# Reading substitutions in a minibinder for a Rhodococcus DNA topoisomerase

The starting design is a 72-residue minibinder, two helices joined by a loop, with no reliably predicted position on its target. That target is DNA topoisomerase (ATP-hydrolyzing) from Rhodococcus, and the sequence shown may be one domain of it. Every structure and binding outcome here is computed, and none is measured.

Target sequence: MQNPEVTSRLAALDAVLWAIDNRHELDDLALASANEAELVAELQRLHGFTDEQCGFVVTSSARVLTQQYRNKIAAEREEALKDLRD

Starting design: SKEEIEKAIENAKLLIRQYGDLMNWIATAIKSAEKEGKLSEDWKEFLEEQYEIAKNAKAEAEERLKKAEEAS

Here is the predicted structure of the unmutated complex.
Amino acid sequence: MQNPEVTSRLAALDAVLWAIDNRHELDDLALASANEAELVAELQRLHGFTDEQCGFVVTSSARVLTQQYRNKIAAEREEALKDLRD
Amino acid sequence: SKEEIEKAIENAKLLIRQYGDLMNWIATAIKSAEKEGKLSEDWKEFLEEQYEIAKNAKAEAEERLKKAEEAS
């Protein structure tokens, strides 16, 4: 039942969706940070993100915030959840 | 100042590690998913875009590290 690859994929998808769904928090943290390294450290402290998850969060852009893009990511997450059950 | 240079080195190393880890993760994820035939085109496109962003960000951090080390 445990599949490290599927679990890892879910963690990455969760980070992307978090960044989309919590843009206001992300923007506030970034504006309060002196530099990118400070932002990354704060994300890890507050949310326990891995390096990979932080990477996905901080590389997000306005284009991923659209409903069309979010729907694509959410659909991918639903497929990963099906894989986890199988 | 010495303090500012040491902080710049520390910050650059953190970003190099983070973007390197992200790039390795993405490359492994694409290779594994292609092998299994489970890589959606939308997910692949997203991953490839993030890989290029990470590559450029890592290169920038490496240049900052080089400059900071030269100043030390």

Substitutions are always in the binder. Each mutant is made from, and compared with, the parent sequence, meaning the best design so far.

## Mutant 1

With no settled contacts to go on, what do you expect from Asp21→Gly/Glu49→Lys/Asn56→Glu, which alters charges on both helices?

Prediction: The mutant is expected to be a weaker binder. Its placement is also uncertain, so contacts cannot explain the result. Glycine may loosen helix 1, but its effect is not isolated.

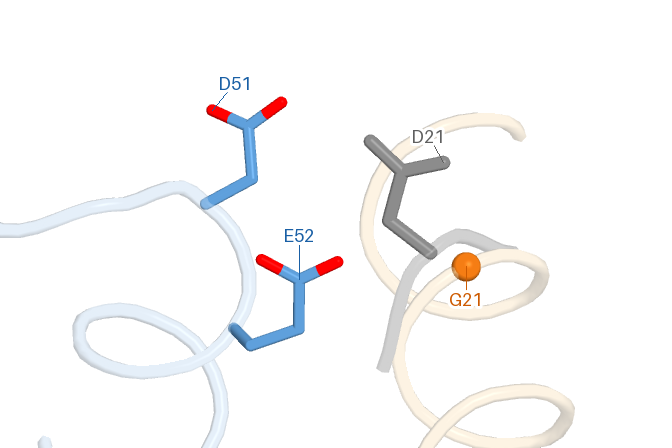
Asp21→Gly, with the old side chain in gray, the new one in orange, and target Asp51 and Glu52 in blue. Throughout, dashed lines are the polar contacts of just the one model drawn; a bond that most other predictions lack is treated as absent in the text.

## Mutant 2

What happens when Gln18→Leu/Ile26→Val/Trp43→Gln changes two side chains on helix 1 and removes a large aromatic ring from helix 2?

Prediction: Predicted binding is reduced. No clear docking position emerges, and no single substitution can be blamed.

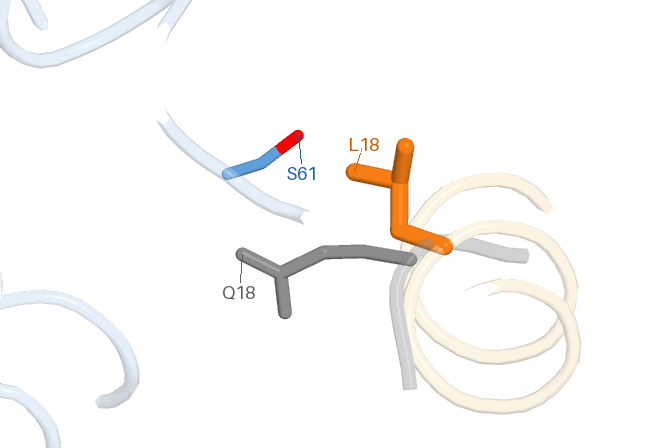
Gln18→Leu with target Ser61, the parent overlaid on the mutant's pose.

## Mutant 3

How does the design respond to Gln18→Tyr alone, which puts an aromatic ring on helix 1?

Prediction: The modelled interaction gets weaker. The ring may be too bulky here, though there is no dependable interface to check this against.

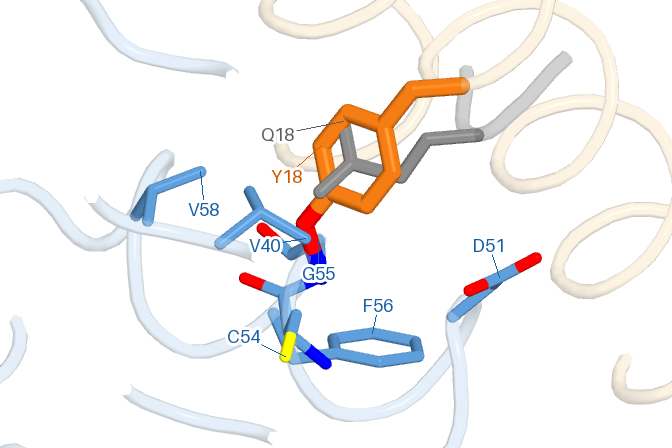
Gln18→Tyr among target Val40, Asp51, Cys54, Gly55, Phe56 and Val58.

## Mutant 4

Tyr19→Phe keeps a ring on helix 1 and removes its hydroxyl. What follows?

Prediction: This mutant is predicted to bind worse. Its position remains unresolved, but the result suggests that the hydroxyl is useful.

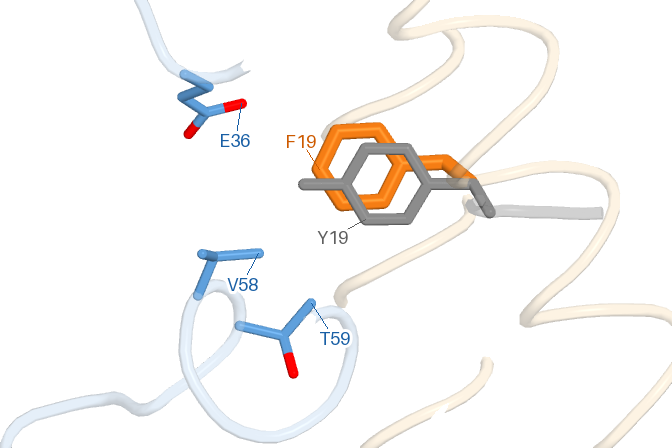
Tyr19→Phe with target Glu36, Val58 and Thr59.

## Mutant 5

What does Ser40→Lys do by placing a long, positive side chain in the loop?

Prediction: Predicted binding is reduced, again without a trustworthy placement. Serine often caps the start of a helix, a role lysine may fill less well.

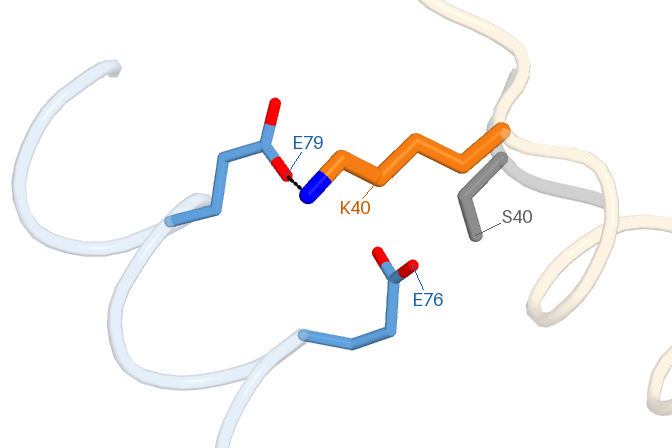
Ser40→Lys with target Glu76 and Glu79.

## Mutant 6

Tyr19→Leu/Ser32→Arg/Asp42→Glu removes a ring and adds a positive charge on helix 1, while lengthening an acid on helix 2. How does it fare?

Prediction: A weaker binder is expected. The complex is too uncertain to show why.

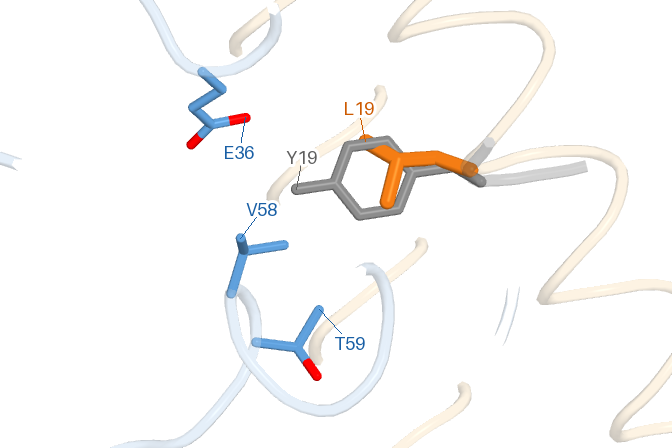
Tyr19→Leu with target Glu36, Val58 and Thr59.

## Mutant 7

What is the effect of Phe46→Arg, which trades a hydrophobic ring on helix 2 for a charged group?

Prediction: The modelled interaction gets weaker. Loss of nonpolar surface is a plausible cause, although neither design docks reliably.

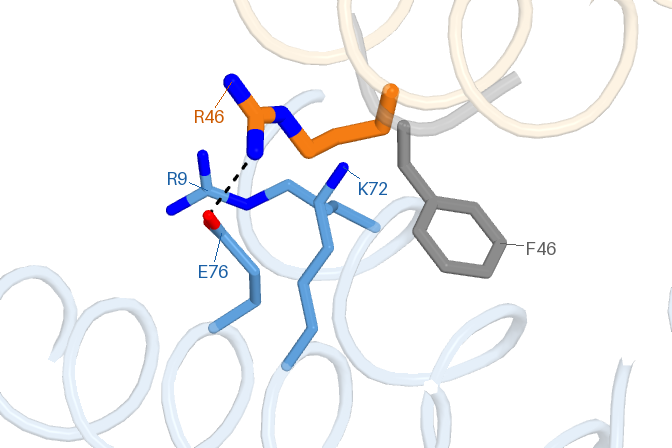
Phe46→Arg with target Arg9, Lys72 and Glu76, the parent overlaid on the mutant's pose.

## Mutant 8

Leu22→Thr/Phe46→Arg/Leu47→Met combines that arginine with the replacement of a leucine on each helix. What results?

Prediction: The combination is predicted to bind worse and finds no definite site. Reduced hydrophobicity may again contribute.

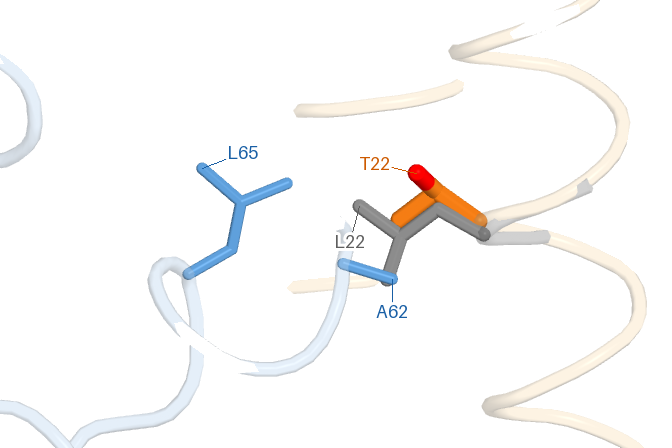
Leu22→Thr with target Ala62 and Leu65, the parent overlaid on the mutant's pose.

## Mutant 9

On its own, Asp42→Glu keeps a negative charge on helix 2 and extends it by one carbon. What do you expect?

Prediction: Predicted binding is reduced, with no firm contacts to explain it. The starting design remains the parent sequence.

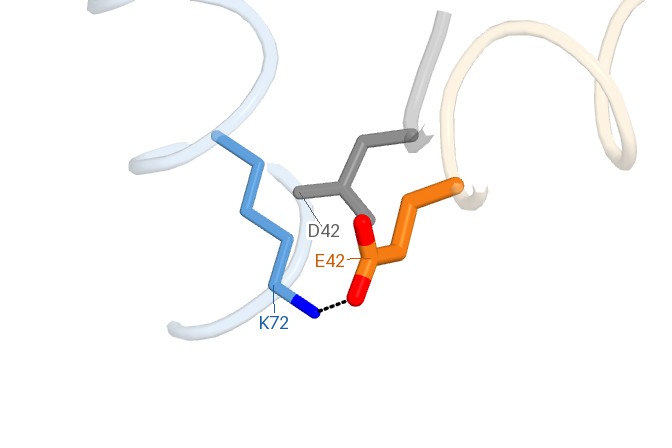
Asp42→Glu with target Lys72.

## Mutant 10

How does Asp21→Ser fare, replacing an acid on helix 1 with a small, neutral, polar residue?

Prediction: Predicted binding is improved, and this becomes the parent sequence. The binder now has a well-defined position, with its Ser21 just grazing target Asp51 and Glu52. The old aspartate was probably repelled by those acids. Glycine also removes the charge in mutant 1, but its helix cost or the accompanying substitutions may hide any benefit.

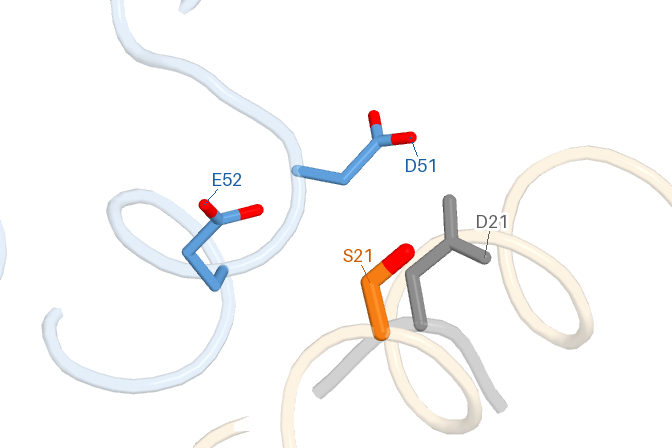
Asp21→Ser with target Asp51 and Glu52.

## Mutant 11

On helix 1, binder Gln18 rests against target Val40, Asp51, Cys54 and Gly55. Binder Tyr19 lies against target Glu36 and Val58, hydrogen-bonding to the former, and binder Leu22 meets target Gly55 and Phe56. What does Gln18→Ile/Tyr19→Phe/Leu22→Ala do?

Prediction: The mutant is expected to be a weaker binder, and its placement becomes uncertain. Phenylalanine cannot make the hydroxyl's hydrogen bond, and alanine offers less packing surface than leucine. Either loss could matter, and isoleucine's share is unknown.

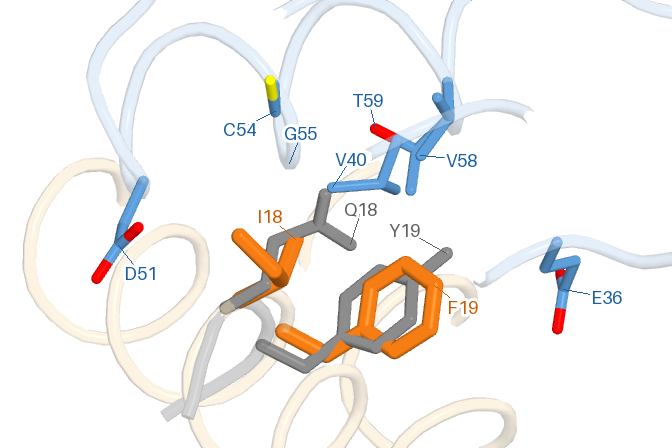
Gln18→Ile/Tyr19→Phe with target Glu36, Val40, Asp51, Cys54, Gly55, Val58 and Thr59.

## Mutant 12

Binder Ile26, on helix 1, sits against target Phe56. What follows from Ile26→Gln?

Prediction: The modelled interaction gets weaker, and the defined docking is lost. A polar amide is probably a poor substitute for hydrocarbon beside this aromatic ring.

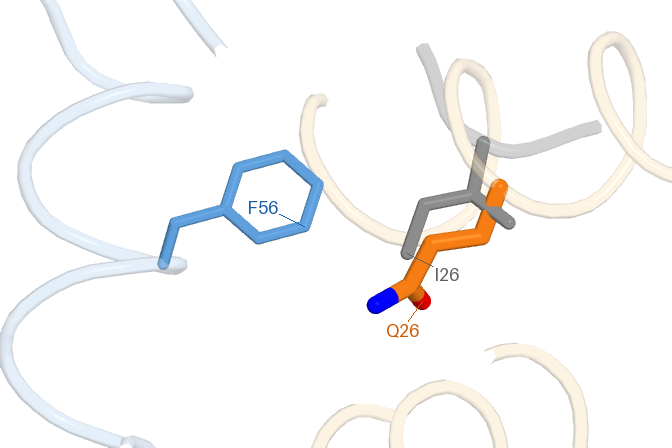
Ile26→Gln with target Phe56.

## Mutant 13

In the current parent sequence, Asp42 on helix 2 touches target Lys72 and forms a salt bridge with it. How does Asp42→Glu behave in this setting?

Prediction: It is predicted to bind worse. The glutamate still touches target Lys72, but the salt bridge is gone. Together with mutant 9, this suggests that the shorter acid positions its charge better.

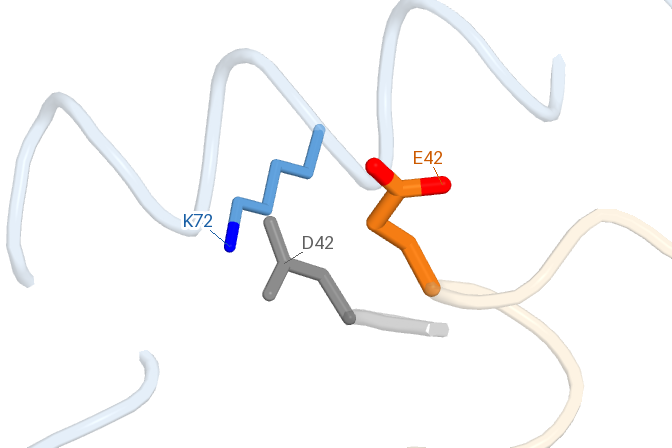
Asp42→Glu with target Lys72.

## Mutant 14

Gln18→Val shortens the helix 1 side chain that contacts target Val40, Asp51, Cys54 and Gly55. What is the outcome?

Prediction: The mutant is expected to be a much stronger binder and becomes the parent sequence. Valine keeps only the contact with target Asp51, so added contacts do not explain the gain. A compact residue may let the helix settle without burying a polar amide. That would fit the results for the larger tyrosine, leucine and isoleucine, although the last two come with other substitutions.

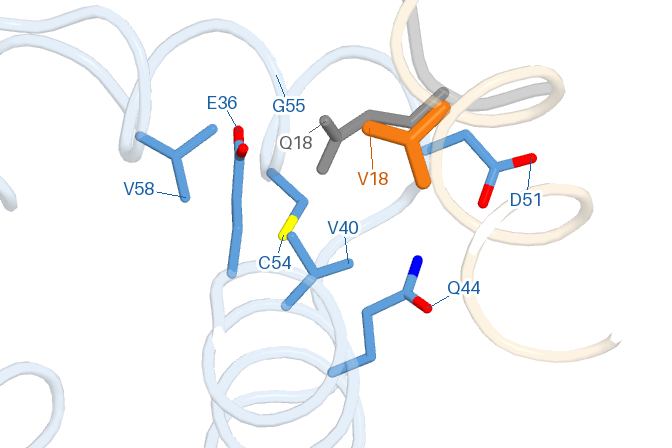
Gln18→Val among target Glu36, Val40, Gln44, Asp51, Cys54, Gly55 and Val58.

## Mutant 15

On helix 1, binder Ser21 brushes target Asp51 and Glu52, while binder Ala29 has no consistent partner. On helix 2, binder Ile53 leans on target Thr59. What comes of Ser21→Asn/Ala29→His/Ile53→Ala?

Prediction: The modelled interaction gets stronger, and all three substitutions pass into the parent sequence. Binder Asn21 fits against both acids and hydrogen-bonds to target Asp51. Binder His29 reaches target Arg9, and binder Ala53 still meets target Thr59. Elsewhere, binder Phe46 loses contact with target Tyr69. The neutral amide plausibly suits the acidic patch, but the gain belongs to the set as a whole.

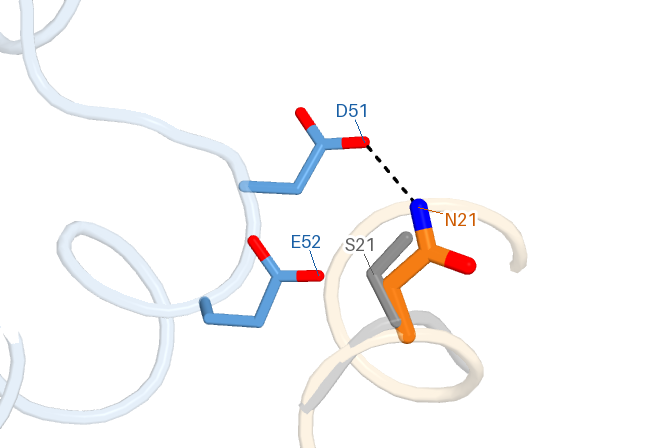
Ser21→Asn with target Asp51 and Glu52.

## Mutant 16

Binder Leu15, on helix 1, lies against target Glu36 and Ala37. Target Arg9 is touched by binder His29 and, faintly, by Lys38 in the binder's loop. What does Leu15→Lys/His29→Tyr/Lys38→Glu do?

Prediction: Predicted binding is greatly reduced. Binder Lys15 forms a salt bridge with target Glu36 but loses target Ala37, and binder Tyr29 contacts target Glu5 and Arg9. Binder Asn11 gains contact with target Asn35 and a hydrogen bond to the backbone of target Ala37, while binder Trp25 gains packing against target Ser8.

Binder Glu38, however, sits near the like charge of target Asp83. That repulsion or the loss of leucine's packing may outweigh the new contacts, though the causes cannot be separated.

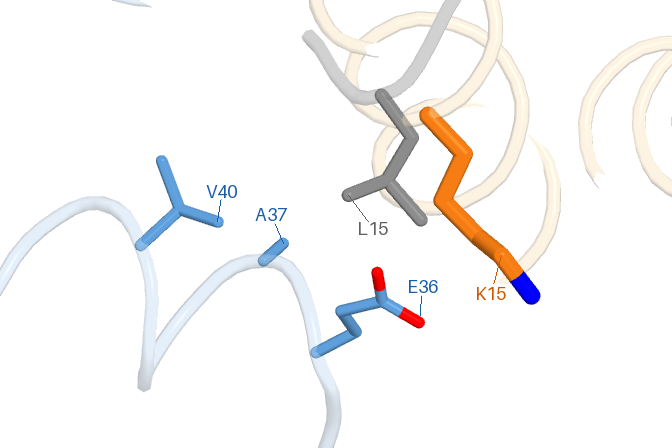
Leu15→Lys with target Glu36, Ala37 and Val40.

## Mutant 17

Binder Glu49, on helix 2, forms a salt bridge with target Arg63. How does Glu49→Trp compare?

Prediction: Predicted binding is essentially unchanged, and the parent sequence is kept. The tryptophan lies against target Arg63 and Tyr69. Binder Phe46 regains target Tyr69, and binder Gln50 adds packing against target Thr59. These contacts may roughly repay the lost salt bridge.

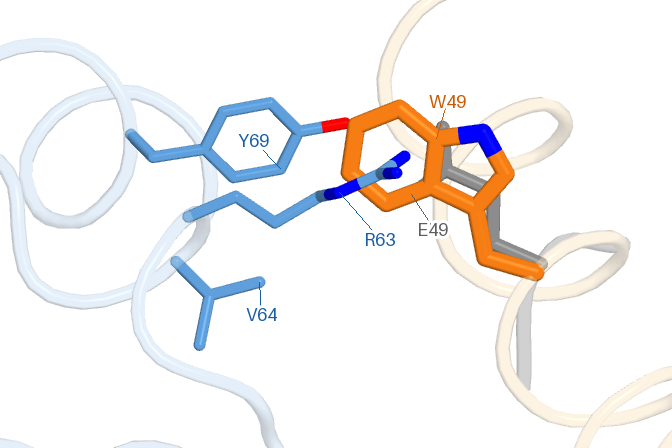
Glu49→Trp with target Arg63, Val64 and Tyr69.

## Mutant 18

Binder Asn11, on helix 1, touches target Ala37. What does Asn11→Glu bring?

Prediction: The modelled interaction stays about as strong, so the substitution is not carried forward. The glutamate keeps the old contact and hydrogen-bonds to target Asn35, but it also approaches target Glu38. The new bond and the repulsion may cancel.

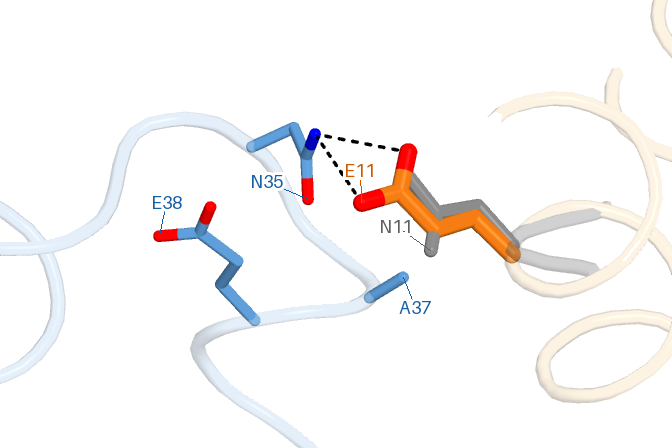
Asn11→Glu with target Asn35, Ala37 and Glu38.

## The best design of the series

Mutant 15 ranks highest and is predicted to bind far better than the starting design, from which it differs by Gln18→Val/Asp21→Asn/Ala29→His/Ile53→Ala.

Its sequence: SKEEIEKAIENAKLLIRVYGNLMNWIATHIKSAEKEGKLSEDWKEFLEEQYEAAKNAKAEAEERLKKAEEAS

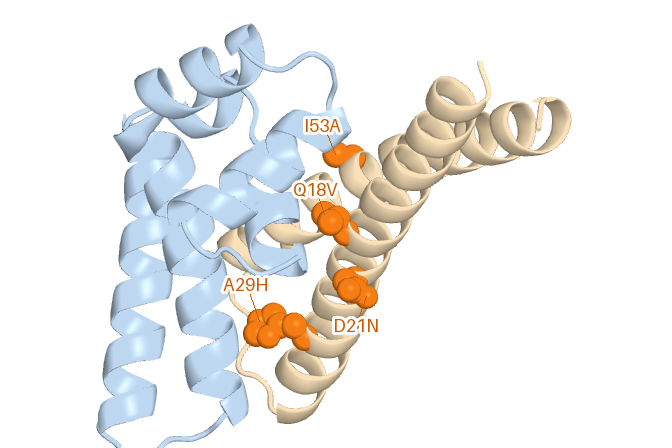
The whole final complex, with the target in pale blue, the binder in pale orange, and side chains that differ from the start as orange spheres.

## What this target wants from a binder

The predictions favor a hydrophobic center around target Phe56, supplied by binder Leu22, Trp25, Ile26, Phe46 and Leu47. Binder Trp43 extends it to target Leu13 and Ile73, while binder Leu14 and Leu15 cover target Ala37. Several of these roles rest on modelled contacts alone, without a single-substitution test.

Near target Asp51 and Glu52, the favored binder residues are a compact valine at position 18 and a neutral, polar serine or asparagine at 21. The predictions also favor tyrosine at 19, hydrogen-bonding to target Glu36, serine at 40, hydrogen-bonding to target Glu76, and aspartate at 42, paired with target Lys72. Binder positions 11 and 49 are more tolerant, accepting glutamate and tryptophan respectively.

The predictions argue against an acid at binder position 21, bulk at 18, a longer acid at 42, and polar or charged replacements in the hydrophobic center. They appear to reward suitable size and charge more than additional contacts.